Redesigning a two-helix minibinder against a bacterial pre-16S rRNA nuclease

The most distinctive residue of this site is a tyrosine on a target helix, with acidic neighbors that favor a positively charged partner. The target is the putative pre-16S rRNA nuclease from a Clostridiales bacterium. The structures and binding effects described here all come from computation; none was measured in a laboratory.

Target sequence: MQYFRKMGIDYGKARMGVAFSDLSCTIASADHIYKTQTEEKDLQYFKSLIAQKSVNLVVFGLPLNADGTVCEMTEVVQSFANKLKDFANVEVAFQDERYTSFEAEEYLKEAGIKWEKRKELLDKVSAQIILQNYLDEHPKQ

That tyrosine is Y107, and its acidic neighbors are E106 and E110. Nearby lie greasy L108 and I129, while a strand carries S29 and D31, and a loop carries D22, L23, T26 and I27. The binder is a 64-residue minibinder whose helices 1 and 2 both touch the target.

Starting binder: MSERDKILEAVAYILRKLLKEIERRNPGIKGKRKYKMLVFEAGLILMPLNEILKEIEKKEEENQ

Co-folded model of the target and the binder:
């Protein structure tokens, strides 16, 4: 039986957080930070990574205004995701990320991680939370 | 799948089984903060393990 992972991306103009699920798509874990380059290099990088990790769905955090309306970054993320979908022949989905930074900070505090370490980890765990929230809302995908 | 991936999947499997047993013994816990925290911590544990395993793989490749 072929098993697939889900990938989470916290998209940014300078850096992108990357997370993967386990093969049962139950637990999301932060994997690395990718330094954004050109769109062409970024698409090729993720296409190769998608194949390497056997990814069948990429979940992008969807940046929105606090009231839920779209902003410029919403369109930037959607454009990149649609290009990746076609370029890598992979499905894409979007996850509301408005509260991800707050969730990350609160989870890290509750885990007993001190402020200096939390600051370092926040960027790394954002993609994990994006992906985990998606998995929790769409079980058995 | 690499040996690192196999090890990480084995750990994830154990963590998933623990989470399912907790859910079975505590109906309704899945939507609560405490359970969400346990799932977050499971993913957080896998991150440094992956980092250590990457370092071990790199060291073994340098010694070949």
């Amino acid at each position: 039986m072929q098993y697939f992972r889900k990938m989470g991306i916290d998209y940014g103009k300078a850096r992108m957080g990357v997370a993967f699920s386990d093969l049962s798509c139950t637990i999301a874990s932060a994997d690395h930070i990718y330094k954004t380059q050109t769109e062409e290099k970024d698409l090729q990088y993720f296409k190769s990574l998608i194949a390497q990790k056997s990814v069948n769905l990429v979940v992008f955090g969807l940046p929105l205004n606090a009231d839920g309306t779209v902003c410029e970054m919403t369109e930037v993320v959607q454009s990149f995701a649609n290009k990746l979908k076609d370029f890598a022949n992979v499905e894409v989905a979007f996850q509301d990320e408005r509260y991800t930074s707050f969730e990350a900070e609160e989870y890290l505090k509750e885990a007993g991680i001190k402020w200096e370490k939390r600051k370092e980890l926040l960027d790394k765990v954002s993609a994990q939370i994006i992906l985990q929230n998606y998995l929790d809302e769409h079980p058995k995908q | 799948m690499s040996e690192r991936d196999k090890i990480l999947e084995a750990v994830a499997y154990i963590l998933r089984k623990l989470l399912k047993e907790i859910e079975r013994r505590n109906p309704g816990i899945k939507g609560k903060r405490k359970y969400k925290m346990l799932v977050f911590e499971a993913g957080l544990i896998l991150m440094p393990l992956n980092e250590i395993l990457k370092e071990i793989e790199k060291k073994e490749e340098e010694n070949q």

Each mutant below was built on the parent sequence, meaning the best design so far, and replaced it only if it was predicted to be better.

1. The first mutant combined A42→G and L44→F, both in helix 2. In the parent sequence, A42 rested against target I27 and L44 against target L108. The pair was computed to be strongly unfavorable, so the parent sequence stayed. The model gave no reliable placement for either new residue. One inference is that glycine, having no side chain, gave up the contact with I27.

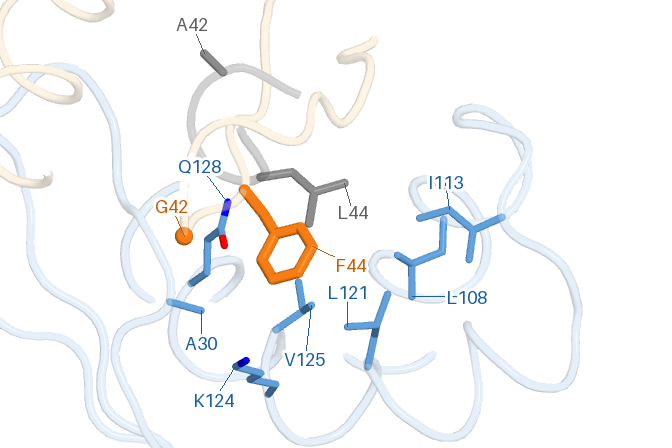
Close-up of L44→F and A42→G near target residues L108, V125 and Q128, with old side chains gray, new ones orange and target residues blue. Here and below, any dashes link polar atoms that lie close in one sampled model; only those that persist from model to model count as bonds in the text.

2. Next came A42→R with G43→M. A42 again started against I27, while the backbone of G43 hydrogen-bonded to target S29. This mutant, too, was computed to be highly unfavorable and was dropped. Neither new side chain could be placed with confidence, but both are much larger than the ones they replaced, so crowding is a reasonable inference.

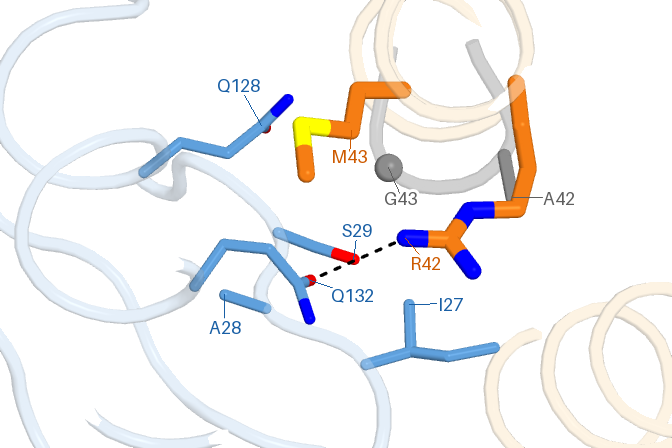
Close-up of G43→M and A42→R near target residues I27, A28, S29 and Q128.

3. Further along helix 2, this mutant carried E51→D and K54→R. K54 formed a salt bridge with target D31, and E51 made only marginal contact with the same residue. The combination is computed to be favorable, and it became the new parent sequence. D51 still made only slight contact, whereas R54 kept the salt bridge and its side chain added a hydrogen bond to the backbone of D31. That extra bond probably helped, though the two substitutions were not separated.

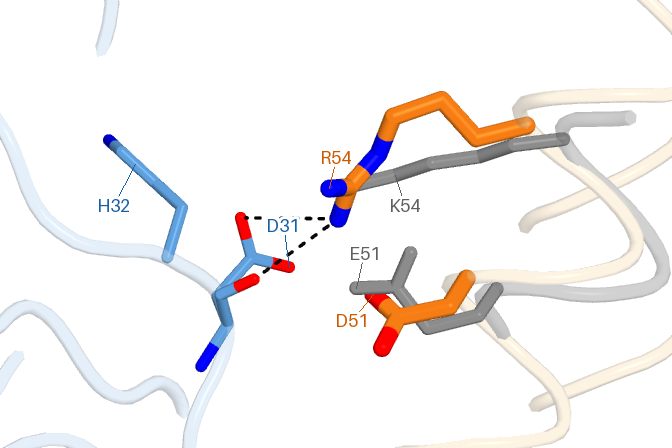
Close-up of K54→R and E51→D near target residues D31 and H32.

4. Here M1→A, in the loop before helix 1, was paired with G43→W. M1 only grazed target R5 and L23, and G43 still offered its backbone hydrogen bond to S29. Computed to be very unfavorable, the mutant was rejected. Its contacts could not be modelled reliably. Tryptophan is the bulkiest side chain, so a lack of room at position 43 is again the likely inference.

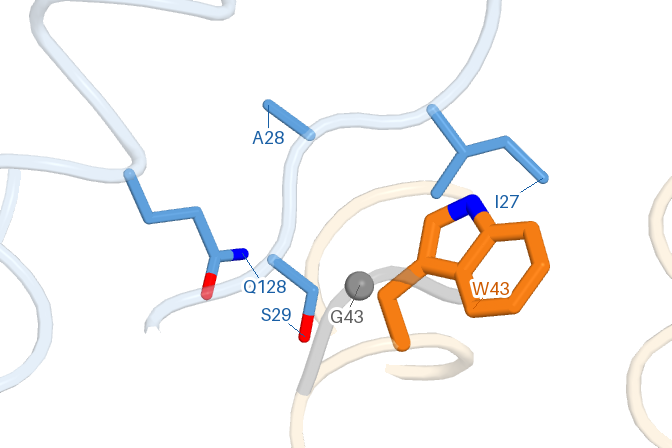
Close-up of G43→W, laid onto the earlier design's pose, near target residues I27, A28, S29 and Q128.

5. Two helix 2 arginines changed in this mutant: R33→K and R54→E. R33 lay against Y107 and paired with E110; R54 held D31 by salt bridge and hydrogen bond. The prediction was strongly unfavorable, and the parent sequence was kept. K33 formed salt bridges with both E106 and E110 but lost its contact with Y107, and E54 had no lasting contact. Glutamate and D31 are both negative, so repulsion is a plausible cause.

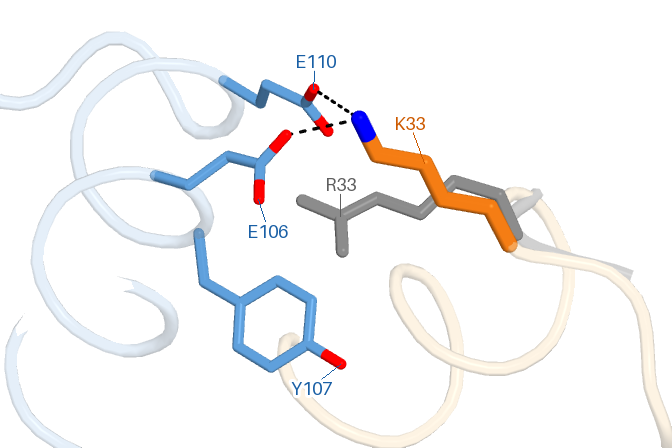
Close-up of R33→K near target residues E106, Y107 and E110.

6. This mutant joined R16→S in helix 1 to L46→N in helix 2. R16 formed a salt bridge with target D22, hydrogen-bonded to S24 and lay along S24 and T26; L46 sat against S29. The pair was computed to be far less favorable than the parent sequence, which remained. S16 kept a hydrogen bond to D22 and contact with T26, while N46 scarcely met S29. Elsewhere, binder D5 lost its salt bridge with target K53. The shorter serine presumably could not replace all of arginine's contacts.

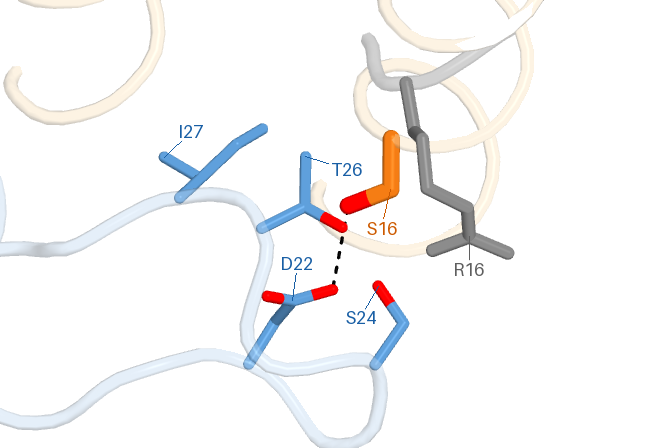
Close-up of R16→S near target residues D22, S24, T26 and I27.

7. Position 16 changed again, as R16→I, alongside M37→F in helix 2. R16 had the contacts just described, and M37 covered Y107, E110 and A111. This mutant is computed to be favorable and became the parent sequence. I16 gave up the polar contacts with D22 and S24 but rested on T26 and I27, while F37 covered the same three residues as M37. An aromatic ring suits Y107, which may have contributed, but the gain cannot be assigned to either substitution.

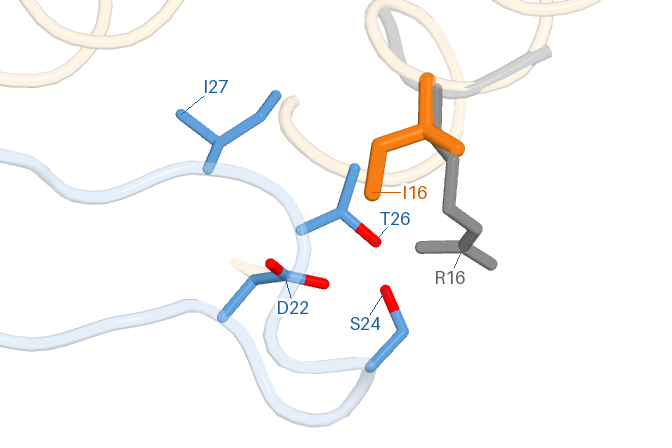
Close-up of R16→I near target residues D22, S24, T26 and I27.

8. K36→E and R54→I were then tried together in helix 2. K36 came only marginally near Y107 and D136, whereas R54 was bonded to D31. The outcome was computed to be heavily unfavorable, and neither substitution was kept. No dependable contacts were modelled for the new residues. Isoleucine has no charge to pair with D31, which probably mattered.

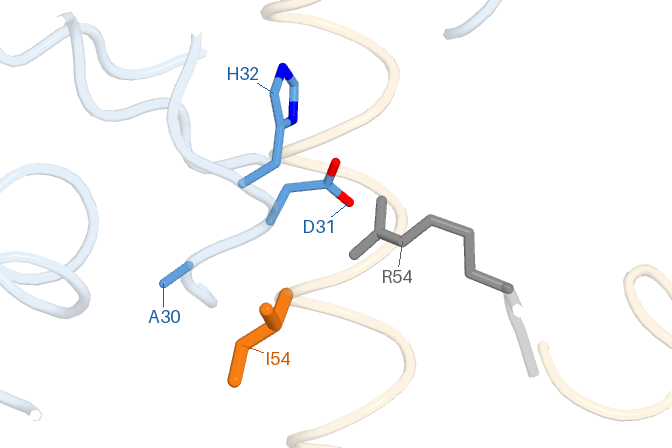
Close-up of R54→I, laid onto the earlier design's pose, near target residues A30, D31 and H32.

9. Both helix 2 phenylalanines changed here, as F37→L and F40→Y. F37 covered Y107, E110 and A111; F40 nestled against Y107, L108 and I129, and its backbone hydrogen-bonded to Q128. Together they were computed to be strongly unfavorable, leaving the parent sequence unchanged. L37 lost A111. Y40 gained a hydrogen bond to N133 and contact with Q132 but lost L108, and R33 came away from Y107. The extra polar bond apparently did not repay the lost nonpolar contact.

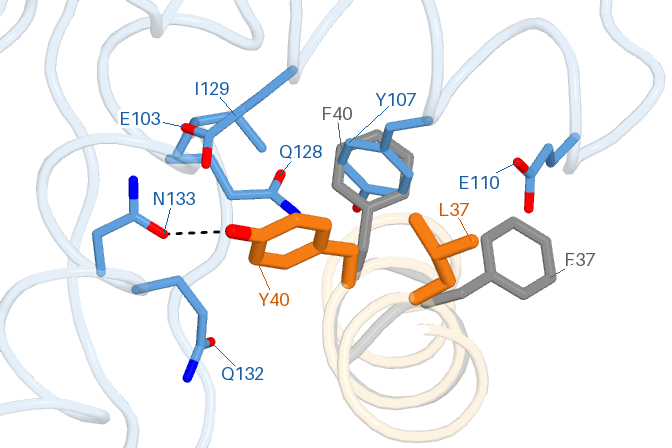
Close-up of F40→Y and F37→L near target residues Y107, E110, Q128, I129 and N133.

10. A smaller change at position 43, G43→A, was combined with R54→E. G43 supplied its backbone hydrogen bond to S29, and R54 its bonds to D31. Even so, the mutant was computed to be far from favorable and was discarded. A43 lost that hydrogen bond and made only light contact around S29, E54 found no stable partner, and binder N50 lost its hydrogen bond to D31. Placing a negative charge by D31 again offers a likely reason.

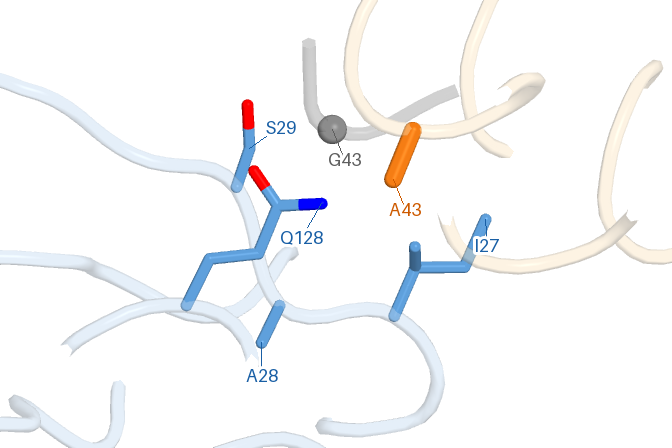
Close-up of G43→A near target residues I27, A28, S29 and Q128.

11. E9→F in helix 1 accompanied F37→T in helix 2. E9 formed a salt bridge with target R5, lay against D22 and L23, and hydrogen-bonded to the backbone of L23, despite sitting near the negative charge of D22. F37 covered Y107, E110 and A111. Predicted binding was much less favorable, so the parent sequence stood. F9 touched only L23; T37 met Y107 and hydrogen-bonded to E110. Phenylalanine cannot form the salt bridge to R5, a probable part of the loss.

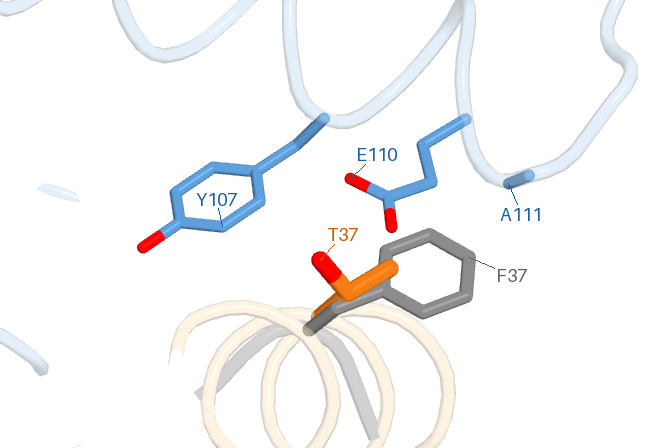
Close-up of F37→T near target residues Y107, E110 and A111.

12. The next mutant held L46→N and R54→Q, both in helix 2. L46 rested on S29, and R54 was paired with D31. It was computed to be severely unfavorable and was not adopted. The new contacts could not be modelled with confidence. Glutamine is polar but uncharged, so losing the charge pairing with D31 is the simplest inference.

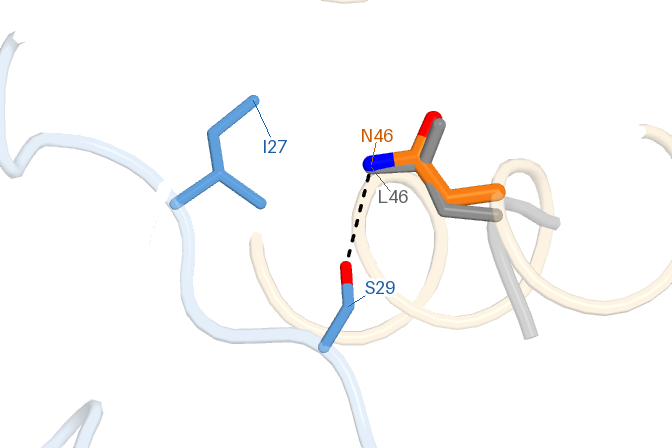
Close-up of L46→N near target residues I27 and S29.

13. E23→A in helix 1 and P48→T in helix 2 formed this pair. Neither original residue had a lasting contact with the target. The mutant is computed to be favorable, and it became the parent sequence. The new residues did not touch the target either, although L46 now also reached I27, and R4 no longer sat near the like-charged K53. Direct contacts do not explain the gain; since proline tends to disrupt helices, a steadier helix 2 is one possibility.

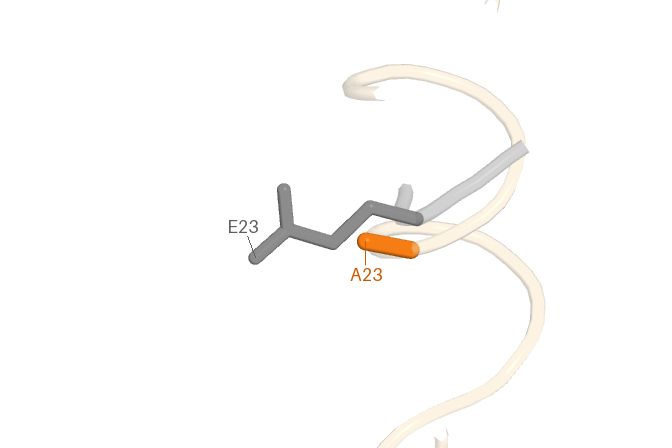
Close-up of E23→A, with no target residue close enough to be drawn.

14. E9→K was paired with F40→L. E9 still had its salt bridge with R5 and its contacts with D22 and L23, and F40 its place against Y107, L108 and I129. The calculation found this mutant strongly unfavorable, and the parent sequence was retained. K9 kept only L23. L40 still met Y107 and I129 but lost L108, and D5 lost its salt bridge with K53. Lysine beside R5 sets two positive charges near each other, a likely penalty.

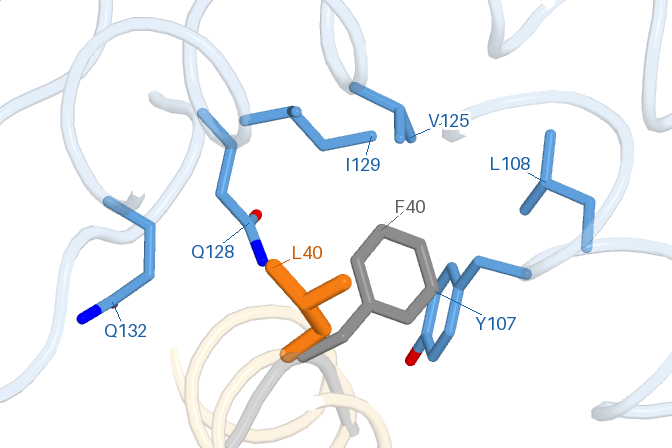
Close-up of F40→L near target residues Y107, L108, Q128, I129 and Q132.

15. F40→Y returned, this time with R54→N. F40 had the same contacts as before, and R54 held D31 while lying near the like-charged K124. This mutant was computed to be unfavorable, though less severely than many others, and was set aside. Y40 hydrogen-bonded to E103 and lost L108, while N54 had no stable contact. R33 and K36 gained salt bridges with E106 and E103, but D5 lost K53 and L19 lost I27. Uncharged asparagine could not replace the salt bridge to D31, which plausibly contributed.

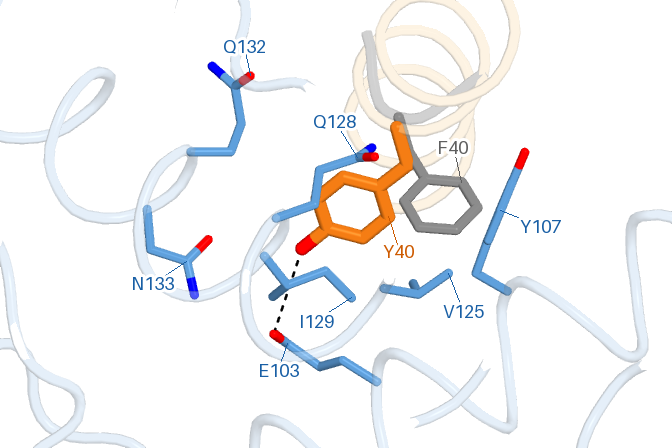
Close-up of F40→Y near target residues E103, Y107, Q128, I129 and Q132.

16. This mutant combined F40→D with R54→M. The parent residues were again F40, set among Y107, L108 and I129, and R54, bonded to D31. The result was computed to be extremely unfavorable, and the parent sequence remained. Neither replacement was placed reliably. A charged aspartate is poorly suited to greasy surroundings such as L108 and I129, which probably hurt.

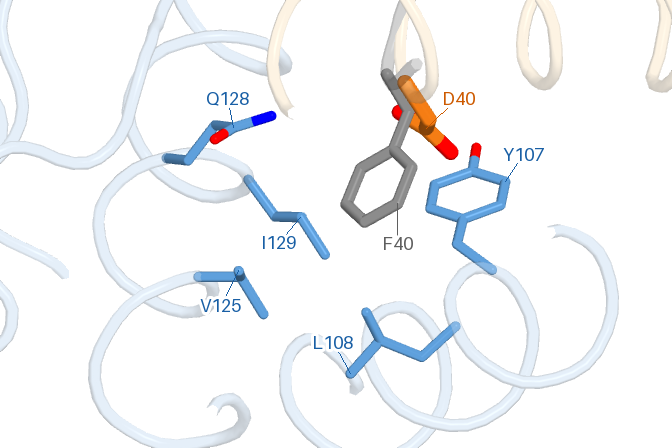
Close-up of F40→D, laid onto the earlier design's pose, near target residues Y107, L108, Q128 and I129.

17. Two helix 1 substitutions, D5→E and I16→R, made up this mutant. D5 formed a salt bridge with K53, and I16 rested on T26 and I27. The change was computed to be essentially neutral, so the parent sequence was kept. E5 preserved the salt bridge. R16 recovered the salt bridge with D22 and the hydrogen bond to S24 while still touching T26 and I27. Polar contacts may simply have offset the loss of a nonpolar side chain.

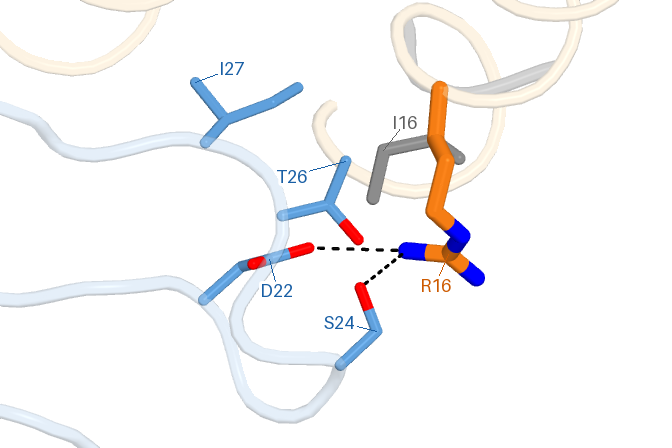
Close-up of I16→R near target residues D22, S24, T26 and I27.

The best design overall was therefore the parent sequence from mutant 13, carrying R16→I, E23→A, M37→F, P48→T, E51→D and K54→R. It is predicted to bind far better than the starting binder.

Final binder: MSERDKILEAVAYILIKLLKEIARRNPGIKGKRKYKFLVFEAGLILMTLNDILREIEKKEEENQ

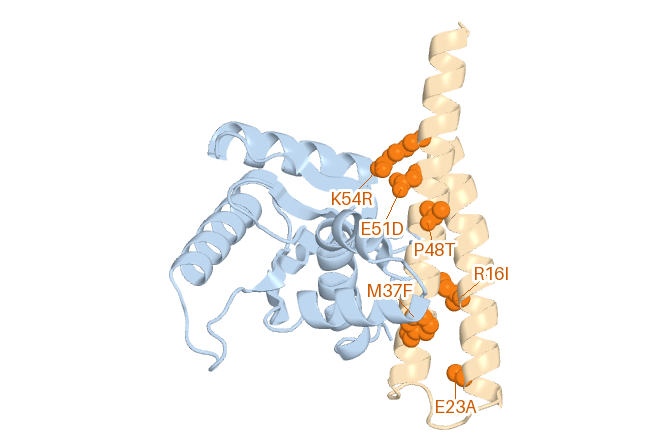
The whole final complex, with the target pale blue, the binder pale orange and the side chains that differ from the start shown as orange spheres.

What this target wants from a binder, as far as the predictions go, is a close nonpolar fit flanked by well-placed charges. Every mutant carried two substitutions, so these lessons describe patterns, not isolated effects.

At position 54, the predictions favor arginine facing D31; every mutant that put an acidic or uncharged residue there fared worse. At position 40 they favor phenylalanine against Y107, L108 and I129, since tyrosine, leucine and aspartate all appeared in losing mutants. Phenylalanine also looks best at 37, where leucine and threonine did poorly. Position 33 seems to want arginine, which can both touch Y107 and pair with E110; lysine kept only the charge pairing.

Where helix 2 passes I27 and S29, small residues are favored: alanine at 42 and glycine at 43. Even alanine at 43 came with a loss. Leucine is the safer choice at 44 and 46. In helix 1, glutamate at 9 suits R5 and L23, and an acidic residue at 5 can pair with K53. Position 16 appears to accept isoleucine or arginine, while serine appeared only in a losing mutant.

The predictions advise against bulk at 42 and 43, against losing the positive charge at 54, and against polar replacements at 40 and 46. They also suggest that residues away from the target, such as 23 and 48, can still matter, for reasons the contacts do not settle.